# Substitutions in a minibinder against shikimate kinase

The target was shikimate kinase from a Cyclobacteriaceae bacterium.

Target sequence: MKIFLVGLPGSGKTTLGKQLAQRLNVSFIDLDEAIEEISGKNVKEIFSTEGETSFREKESSILHQLIQQENDFVMATGGGAPCFHNGIGVMNNAGVTVFLDVSVTAIEQHMQEEEKLNRPLLATGKSLTETLYDLRTARLTHYQQAKLLVQGDQLTVDDIMKKLSV

Starting binder sequence: QPLSSYRIRSRRALRRFAERFLEVLGEEVAASGDPRAARFFAAFSRSLRRYLRRPDVTAAIALKVFDYGLWDLRSSEEAAERLRAVLRRM

Backbone model:
């Protein structure tokens, strides 16, 4: 059983992913953390020193590696992982993809309480709100290919469990 | 009503529909007097216009993204009723 959580930054992939893995008694994997551990650099460093193309190649390579080497898991994927190198297709072939469709309004609200210091979102000079809308419009066609859709502003593990039990 | 019922068949027609939609929605947001709604409307409008101008986006894809991009407007019953009121004015 391999479950992949996809969605925008701030949609709760890591928090809900950990809770879901605990509920299902399986391992939890954070794809960005796995990339950082294997690369020896954090995501910000990889982008700044090697660029986005290199990061997306590492992301795809490590995603394939984890799928082959690990048994059962819940994976929190980076917001871009479904969108490059047929990431959503790779995940769909390996297991169950779940799109956590949280409104931009709710994401912004949640982010107000926690600054995301290691994210490059604000380097563009755009507001957080406009950046989130831009990401949503650019990525939606990939996220919509997920096997399961879970919509809401305050998602819980039970919301995901309901979709899985079908 | 689904956006397909508005006979949107080209990028040019989609852009005209989107501009009319943003005009009407902007009037409703302004009438509400809600500064949070105005902030989100401004951000949404700029993002949507930028997206619809991209040369690599087909009308079919853009229609889906535009319709799905209305999610925030449907996140509460009050917001959903406001969206329905806007669409009736179209």
């Amino acid at each position: 059983m391999k479950i992949f959580l996809v969605g925008l930054p701030g949609s709760g992939k890591t928090t809900l992913g950990k809770q879901l893995a605990q509920r299902l008694n399986v391992s939890f994997i954070d794809l960005d953390e796995a990339i950082e551990e294997i690369s020896g650099k954090n995501v910000k460093e990889i982008f700044s020193t090697e660029g986005e193309t290199s990061f997306r190649e590492k992301e795809s390579s490590i995603l394939h590696q984890l799928i082959q080497q690990e048994n059962d898991f819940v994976m929190a994927t980076g917001g871009g992982a479904p969108c490059f190198h047929n990431g959503i297709g790779v995940m769909n072939n390996a297991g169950v993809t779940v799109f956590l469709d949280v409104s931009v309004t709710a994401i912004e609200q949640h982010m107000q309480e926690e600054e995301k210091l290691n994210r490059p979102l604000l380097a563009t000079g755009k507001s957080l709100t406009e950046t989130l809308y831009d990401l949503r419009t650019a990525r939606l066609t990939h996220y919509q290919q997920a096997k399961l859709l879970v919509q809401g502003d305050q998602l819980t593990v039970d919301d995901i469990m309901k979709k899985l039990s079908v | 009503q689904p956006l397909s019922s508005y006979r949107i068949r080209s990028r040019r027609a989609l852009r005209r529909f989107a501009e009319r939609f943003l005009e009407v929605l902007g009037e409703e947001v302004a009438a509400s007097g809600d500064p949070r709604a105005a902030r989100f409307f401004a951000a949404f409008s700029r993002s949507l216009r930028r997206y619809l101008r991209r040369p690599d986006v087909t009308a079919a894809i853009a229609l889906k993204v535009f319709d799905y991009g209305l999610w925030d407007l449907r996140s509460s019953e009050e917001a959903a009723e406001r969206l329905r009121a806007v669409l009736r004015r179209m």

All structures and binding effects described here were predicted, and none were measured.

1. Arg46Ile + Tyr68Phe gave a poorer predicted binder than the starting design, which remained the parent. The binder's Arg46 had formed a salt bridge with target Glu130, and its Tyr68 had hydrogen-bonded to target Asp101. Neither new side chain could make those bonds, a plausible cost, though the model could not place this design reliably.

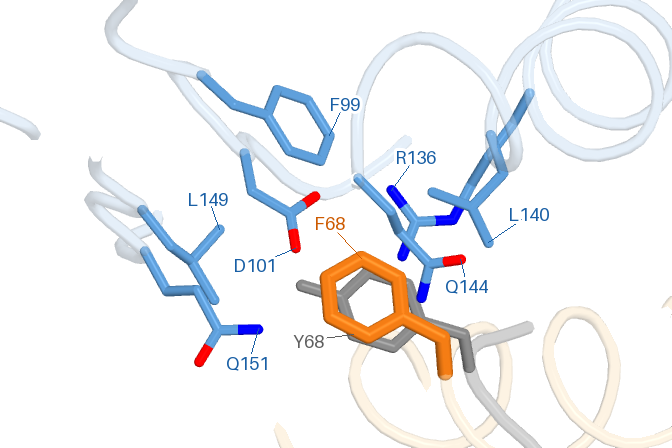
Tyr68Phe, with the old side chain in gray, the new one in orange and target residues, including Asp101, Arg136 and Leu140, in blue. Throughout, dashed lines are the polar contacts of just the one model drawn; the text goes by what most predictions agree on, which may be fewer bonds.

2. With Arg36Lys + Ala43Ile, predicted affinity fell sharply. Arg36 had only grazed the target, whereas Ala43 sat against target Thr129, Glu130 and Tyr133. Isoleucine may have been too bulky for that space, but no dependable complex emerged, and neither substitution was tried alone.

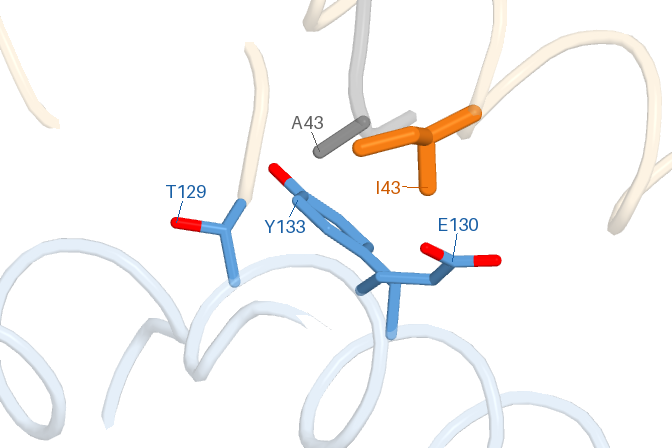
Ala43Ile beside target Thr129, Glu130 and Tyr133.

3. Phe44Lys + Trp71His was less likely to bind, by the model. Phe44 had rested on target Tyr133, and Trp71 on target Ser103, Gln151 and Gly152. The new binding geometry was uncertain, so the loss could reflect a charge replacing the aromatic contact at 44, the smaller ring at 71, or both.

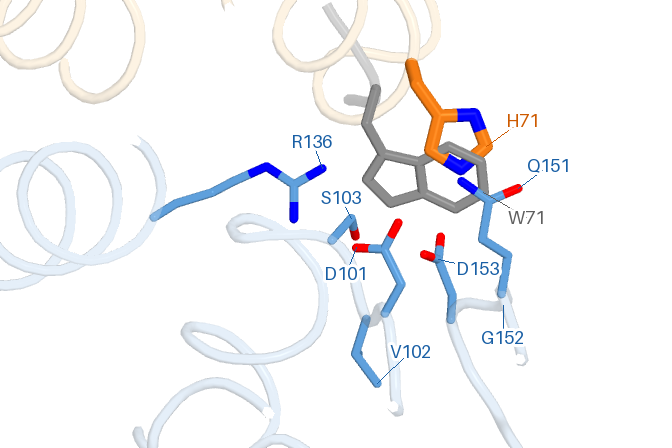
Trp71His overlaid on the parent's pose, near target Ser103, Gln151 and Gly152.

4. Trp71Arg brought a predicted gain and became the parent. Arginine, on the binder's third helix, still lay against target Gln151 and added a salt bridge to Asp101. The binder's neighboring Asp72 traded a hydrogen bond with target Tyr133 for a salt bridge with Arg136. Charge pairing apparently suited this polar patch better than a large ring.

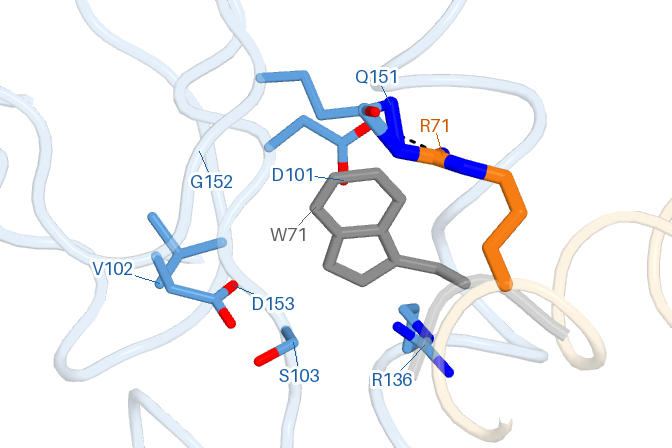
Trp71Arg among target Asp101, Ser103, Arg136 and Gln151.

5. Predicted binding was weaker with Gly69Leu. Glycine had hardly reached target Arg136, while leucine pressed against both Arg136 and Thr137. The added contact did not explain the loss, though a greasy side chain may have been a poor neighbor for these polar residues.

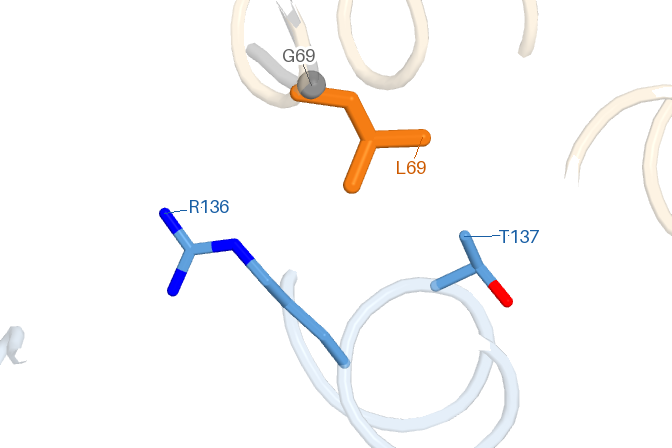
Gly69Leu next to target Arg136 and Thr137.

6. Arg36Gln + Lys64His raised predicted affinity, and both were carried forward. Gln36 gave up a faint contact with target Thr105, while His64 hydrogen-bonded to target Gln144, where lysine had found no lasting partner. Elsewhere, the binder's Arg39 and Asp72 gained hydrogen bonds to target Thr129 and Tyr133, respectively, and its Ile61 met target Thr141. Histidine offered the more direct explanation, but its share was not isolated.

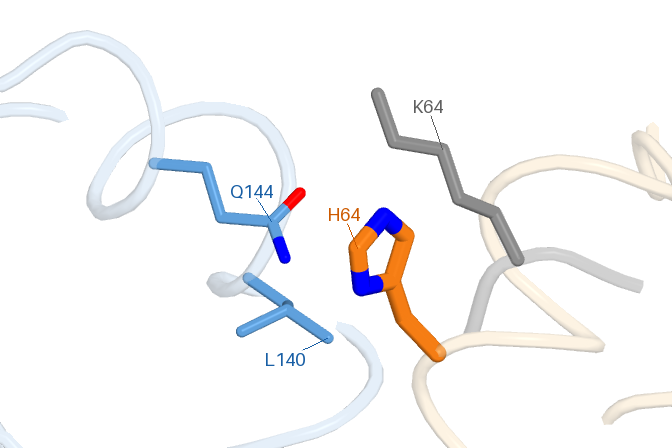
Lys64His with target Leu140 and Gln144.

7. Phe40His produced a predicted loss. Phenylalanine, on the second helix, had nestled against target Thr105, Glu108 and Thr129. Histidine kept the threonine contacts and hydrogen-bonded to Glu108 and Tyr133, but the binder's Asp72 lost its own bond to Tyr133, and its Ile61 left target Thr141. The new bonds perhaps failed to repay these losses and the cost of burying a more polar ring.

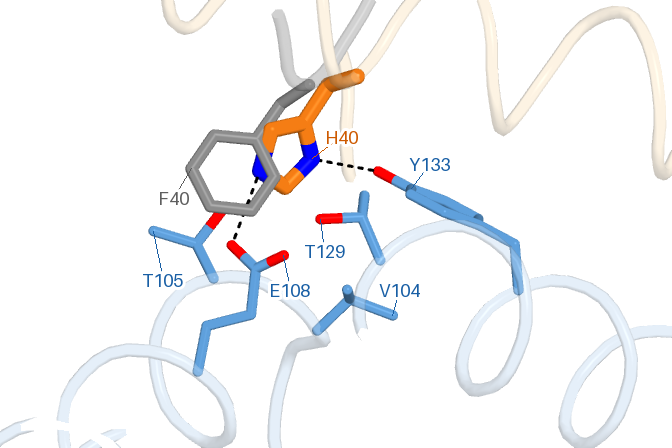
Phe40His amid target Thr105, Glu108, Thr129 and Tyr133.

8. Arg46Ala made the design a poorer predicted binder. Arginine had lain along target Glu130 and paired with its charge, whereas alanine scarcely reached it. The binder also lost packing against target Thr141 and Gln144. Together with design 1, this suggested that the salt bridge was worth keeping.

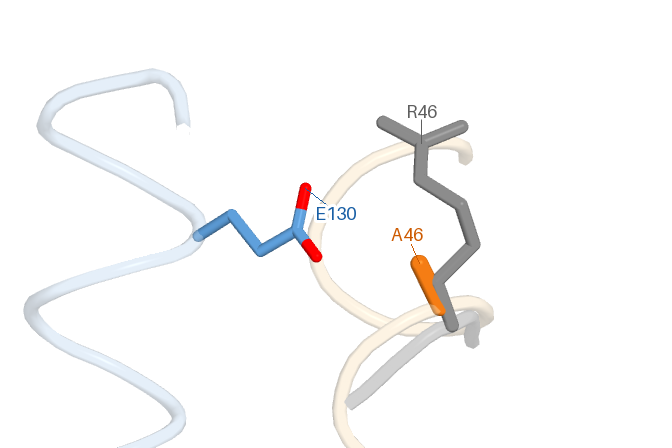
Arg46Ala opposite target Glu130.

9. Ser47Asp caused a large predicted loss. Serine had fitted against target Tyr133 and hydrogen-bonded to both the backbone and side chain of Asp134. The model found no convincing placement for the new design, but aspartate would probably have put one negative charge directly against another.

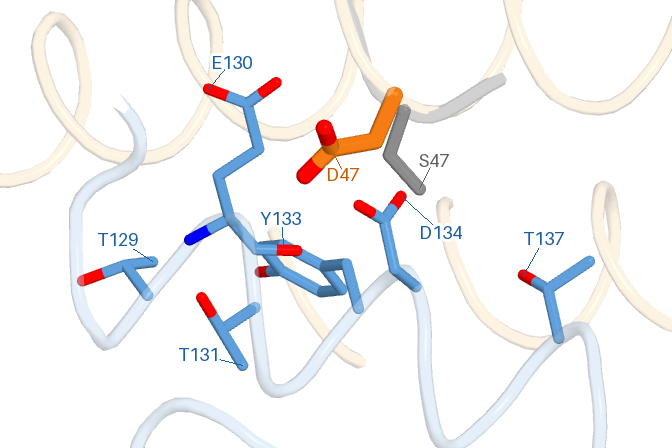
Ser47Asp overlaid on the parent's pose, near target Glu130, Tyr133 and Asp134.

10. Leu25Ile + Phe40His was far less likely to bind, by the model. Leu25, on the first helix, had no stable contact with the target, and the new complex was too uncertain to show what replaced Phe40's packing. Since Phe40His alone had cost less, Ile25 seemed to add harm, possibly because its branching near the backbone disturbed the binder's fold.

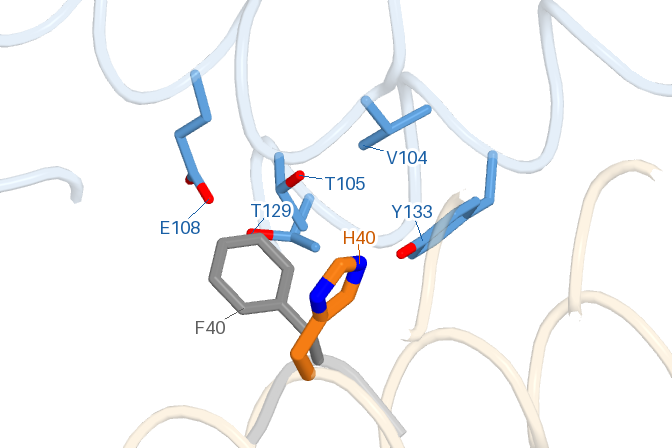
Phe40His superimposed on the parent's pose, with target Thr105, Glu108, Thr129 and Tyr133.

11. Predicted affinity dropped steeply with Tyr68Gln + Arg71Ser. Gln68 kept a hydrogen bond to target Asp101 and added one to Arg136, but no longer packed against Asp101 as the ring had. Ser71 lost all of arginine's contacts, including its salt bridges in this parent to target Asp101 and Asp153. An extra hydrogen bond seemed a poor exchange for a ring and a charge.

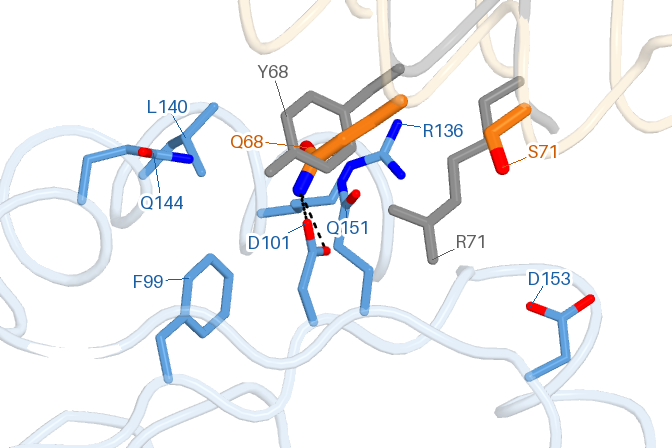
Tyr68Gln + Arg71Ser with target Asp101, Arg136, Leu140, Gln151 and Asp153.

12. Phe44Val left predicted binding much weaker. Phenylalanine's only target partner had been Tyr133, which the shorter valine may have been unable to reach. There was no trustworthy structure to confirm this, but the result suggested that a residue with a single partner can still matter greatly.

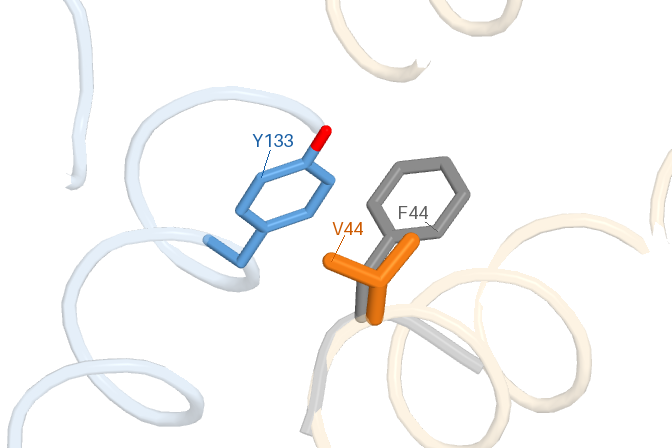
Phe44Val beside target Tyr133.

13. His64Arg + Val65Ile left predicted affinity essentially unchanged, and the parent was retained. Arg64 reproduced histidine's hydrogen bond to target Gln144, and Ile65 leaned on target Thr137 as valine had. Those preserved roles may explain the tolerance, even though the binder's Arg71 and Asp72 lost hydrogen bonds to the target.

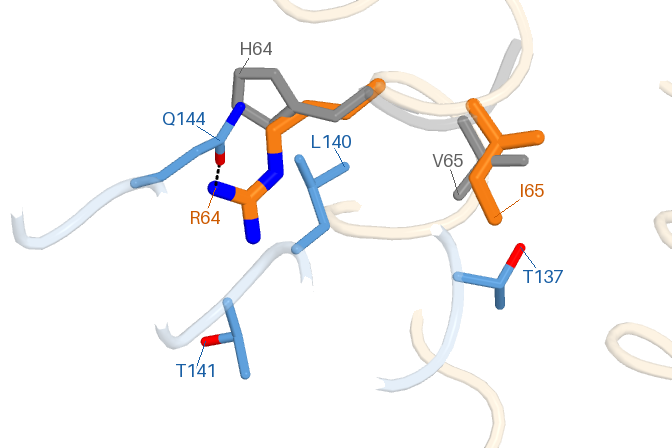
His64Arg + Val65Ile facing target Thr137, Leu140, Thr141 and Gln144.

14. Phe44His + Tyr68Phe yielded a much poorer predicted binder. The pair made the ring that had faced target Tyr133 smaller and more polar, and removed the hydroxyl that had bonded to target Asp101. Either could have hurt, and the modelled complex was too doubtful to tell them apart.

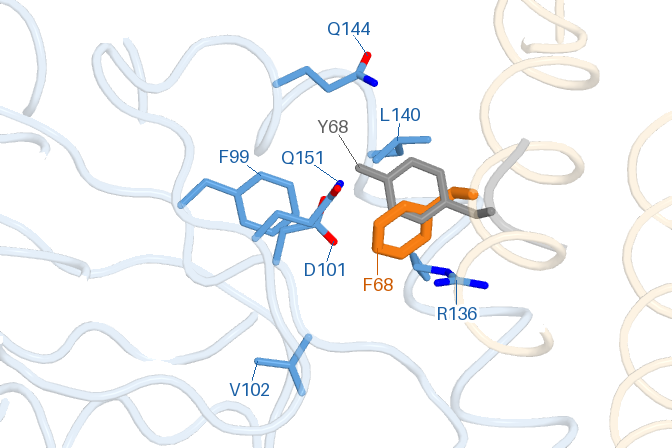
Tyr68Phe overlaid on the parent's pose, near target Asp101, Arg136 and Leu140.

15. Predicted binding grew stronger with Phe40Tyr + Ile61Ser, which became the parent. Tyr40 kept phenylalanine's packing against target Thr105 and Thr129 and added a hydrogen bond to Glu108, while Ser61 let go of target Thr141. Unlike histidine, tyrosine supplied that bond while retaining a six-membered ring. This may explain the gain, although Ser61 could also have contributed.

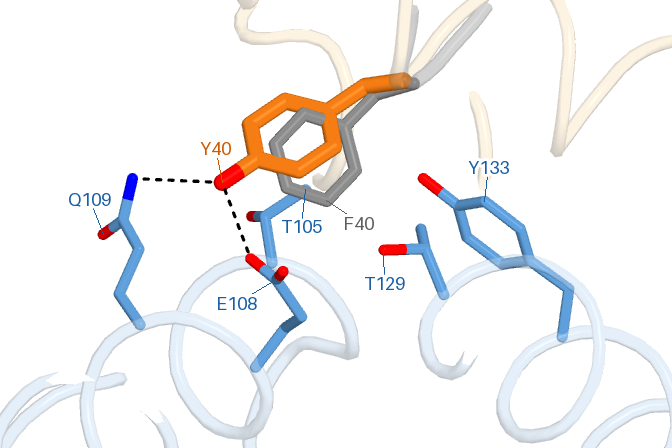
Phe40Tyr among target Thr105, Glu108 and Thr129.

16. Tyr40His + Gly69Leu led to a large predicted loss. His40 hydrogen-bonded to target Tyr133 as well as tyrosine's partner Glu108, and Leu69 reached target Arg136. Meanwhile, the binder's Tyr68 lost its packing on Arg136, its Arg71 no longer lay against target Gln151, and its Asp72 lost a bond to the backbone of target Val104. Both new residues had been unfavorable separately, so their costs may have combined.

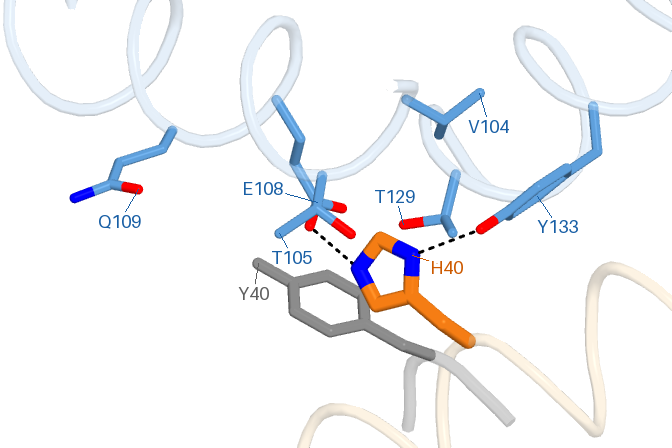
Tyr40His with target Val104, Thr105, Glu108, Thr129 and Tyr133.

17. Val65Leu lowered predicted affinity and was dropped. Both side chains touched target Thr137, so the contacts did not explain the difference. Given the tolerance for isoleucine in design 13, this position may prefer a side chain that branches close to the backbone.

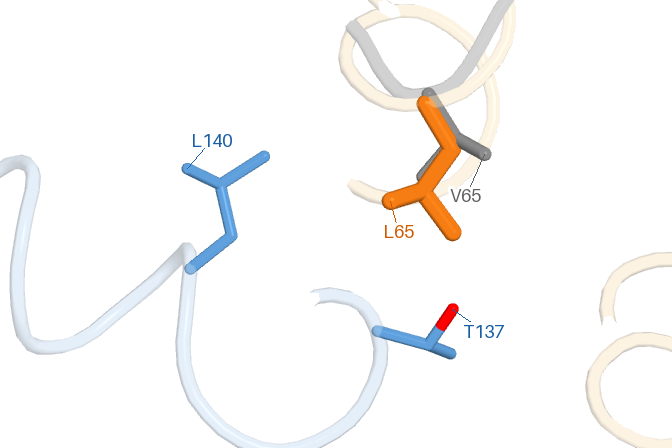
Val65Leu next to target Thr137 and Leu140.

The best overall was design 15, carrying Arg36Gln + Phe40Tyr + Ile61Ser + Lys64His + Trp71Arg. It was a far better predicted binder than the starting design, with a confidently modelled interface.

Final binder sequence: QPLSSYRIRSRRALRRFAERFLEVLGEEVAASGDPQAARYFAAFSRSLRRYLRRPDVTAASALHVFDYGLRDLRSSEEAAERLRAVLRRM

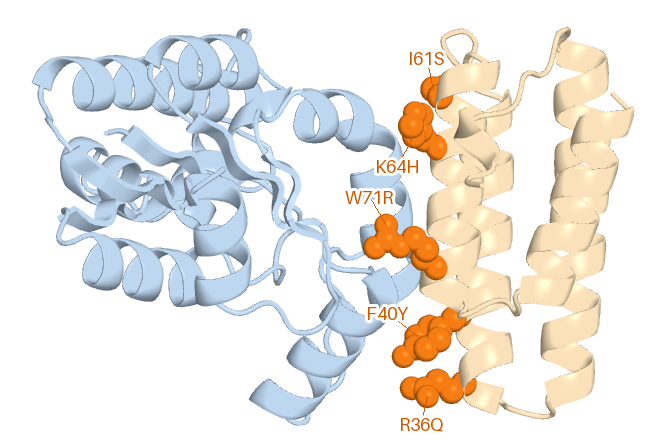
The whole final complex, with the target in pale blue, the binder in pale orange and side chains that differ from the start as orange spheres.

Against this target, the predictions favored an interface carried by the binder's second and third helices. On the second, that meant a large aromatic ring at 40, with tyrosine able to bond to target Glu108, and a small Ala43 and an aromatic Phe44 against target Tyr133. The target's acidic Glu130 and Asp134 were met by the binder's positive Arg46 and Arg50 (the latter never varied) and its small, hydrogen-bonding Ser47.

On the third helix, the predictions favored Tyr68 and a positive Arg71 around target Asp101, histidine or arginine at 64 to bond with target Gln144, and valine or perhaps isoleucine at 65 against target Thr137. The binder's Asp72, also never varied, paired with target Arg136.

They argued against a negative charge at 47, histidine at 40, leucine at 65 or 69, and shortening Phe44 or Arg46. Bulk at 43 and replacement of Tyr68 also looked unfavorable, although that evidence came only from paired substitutions.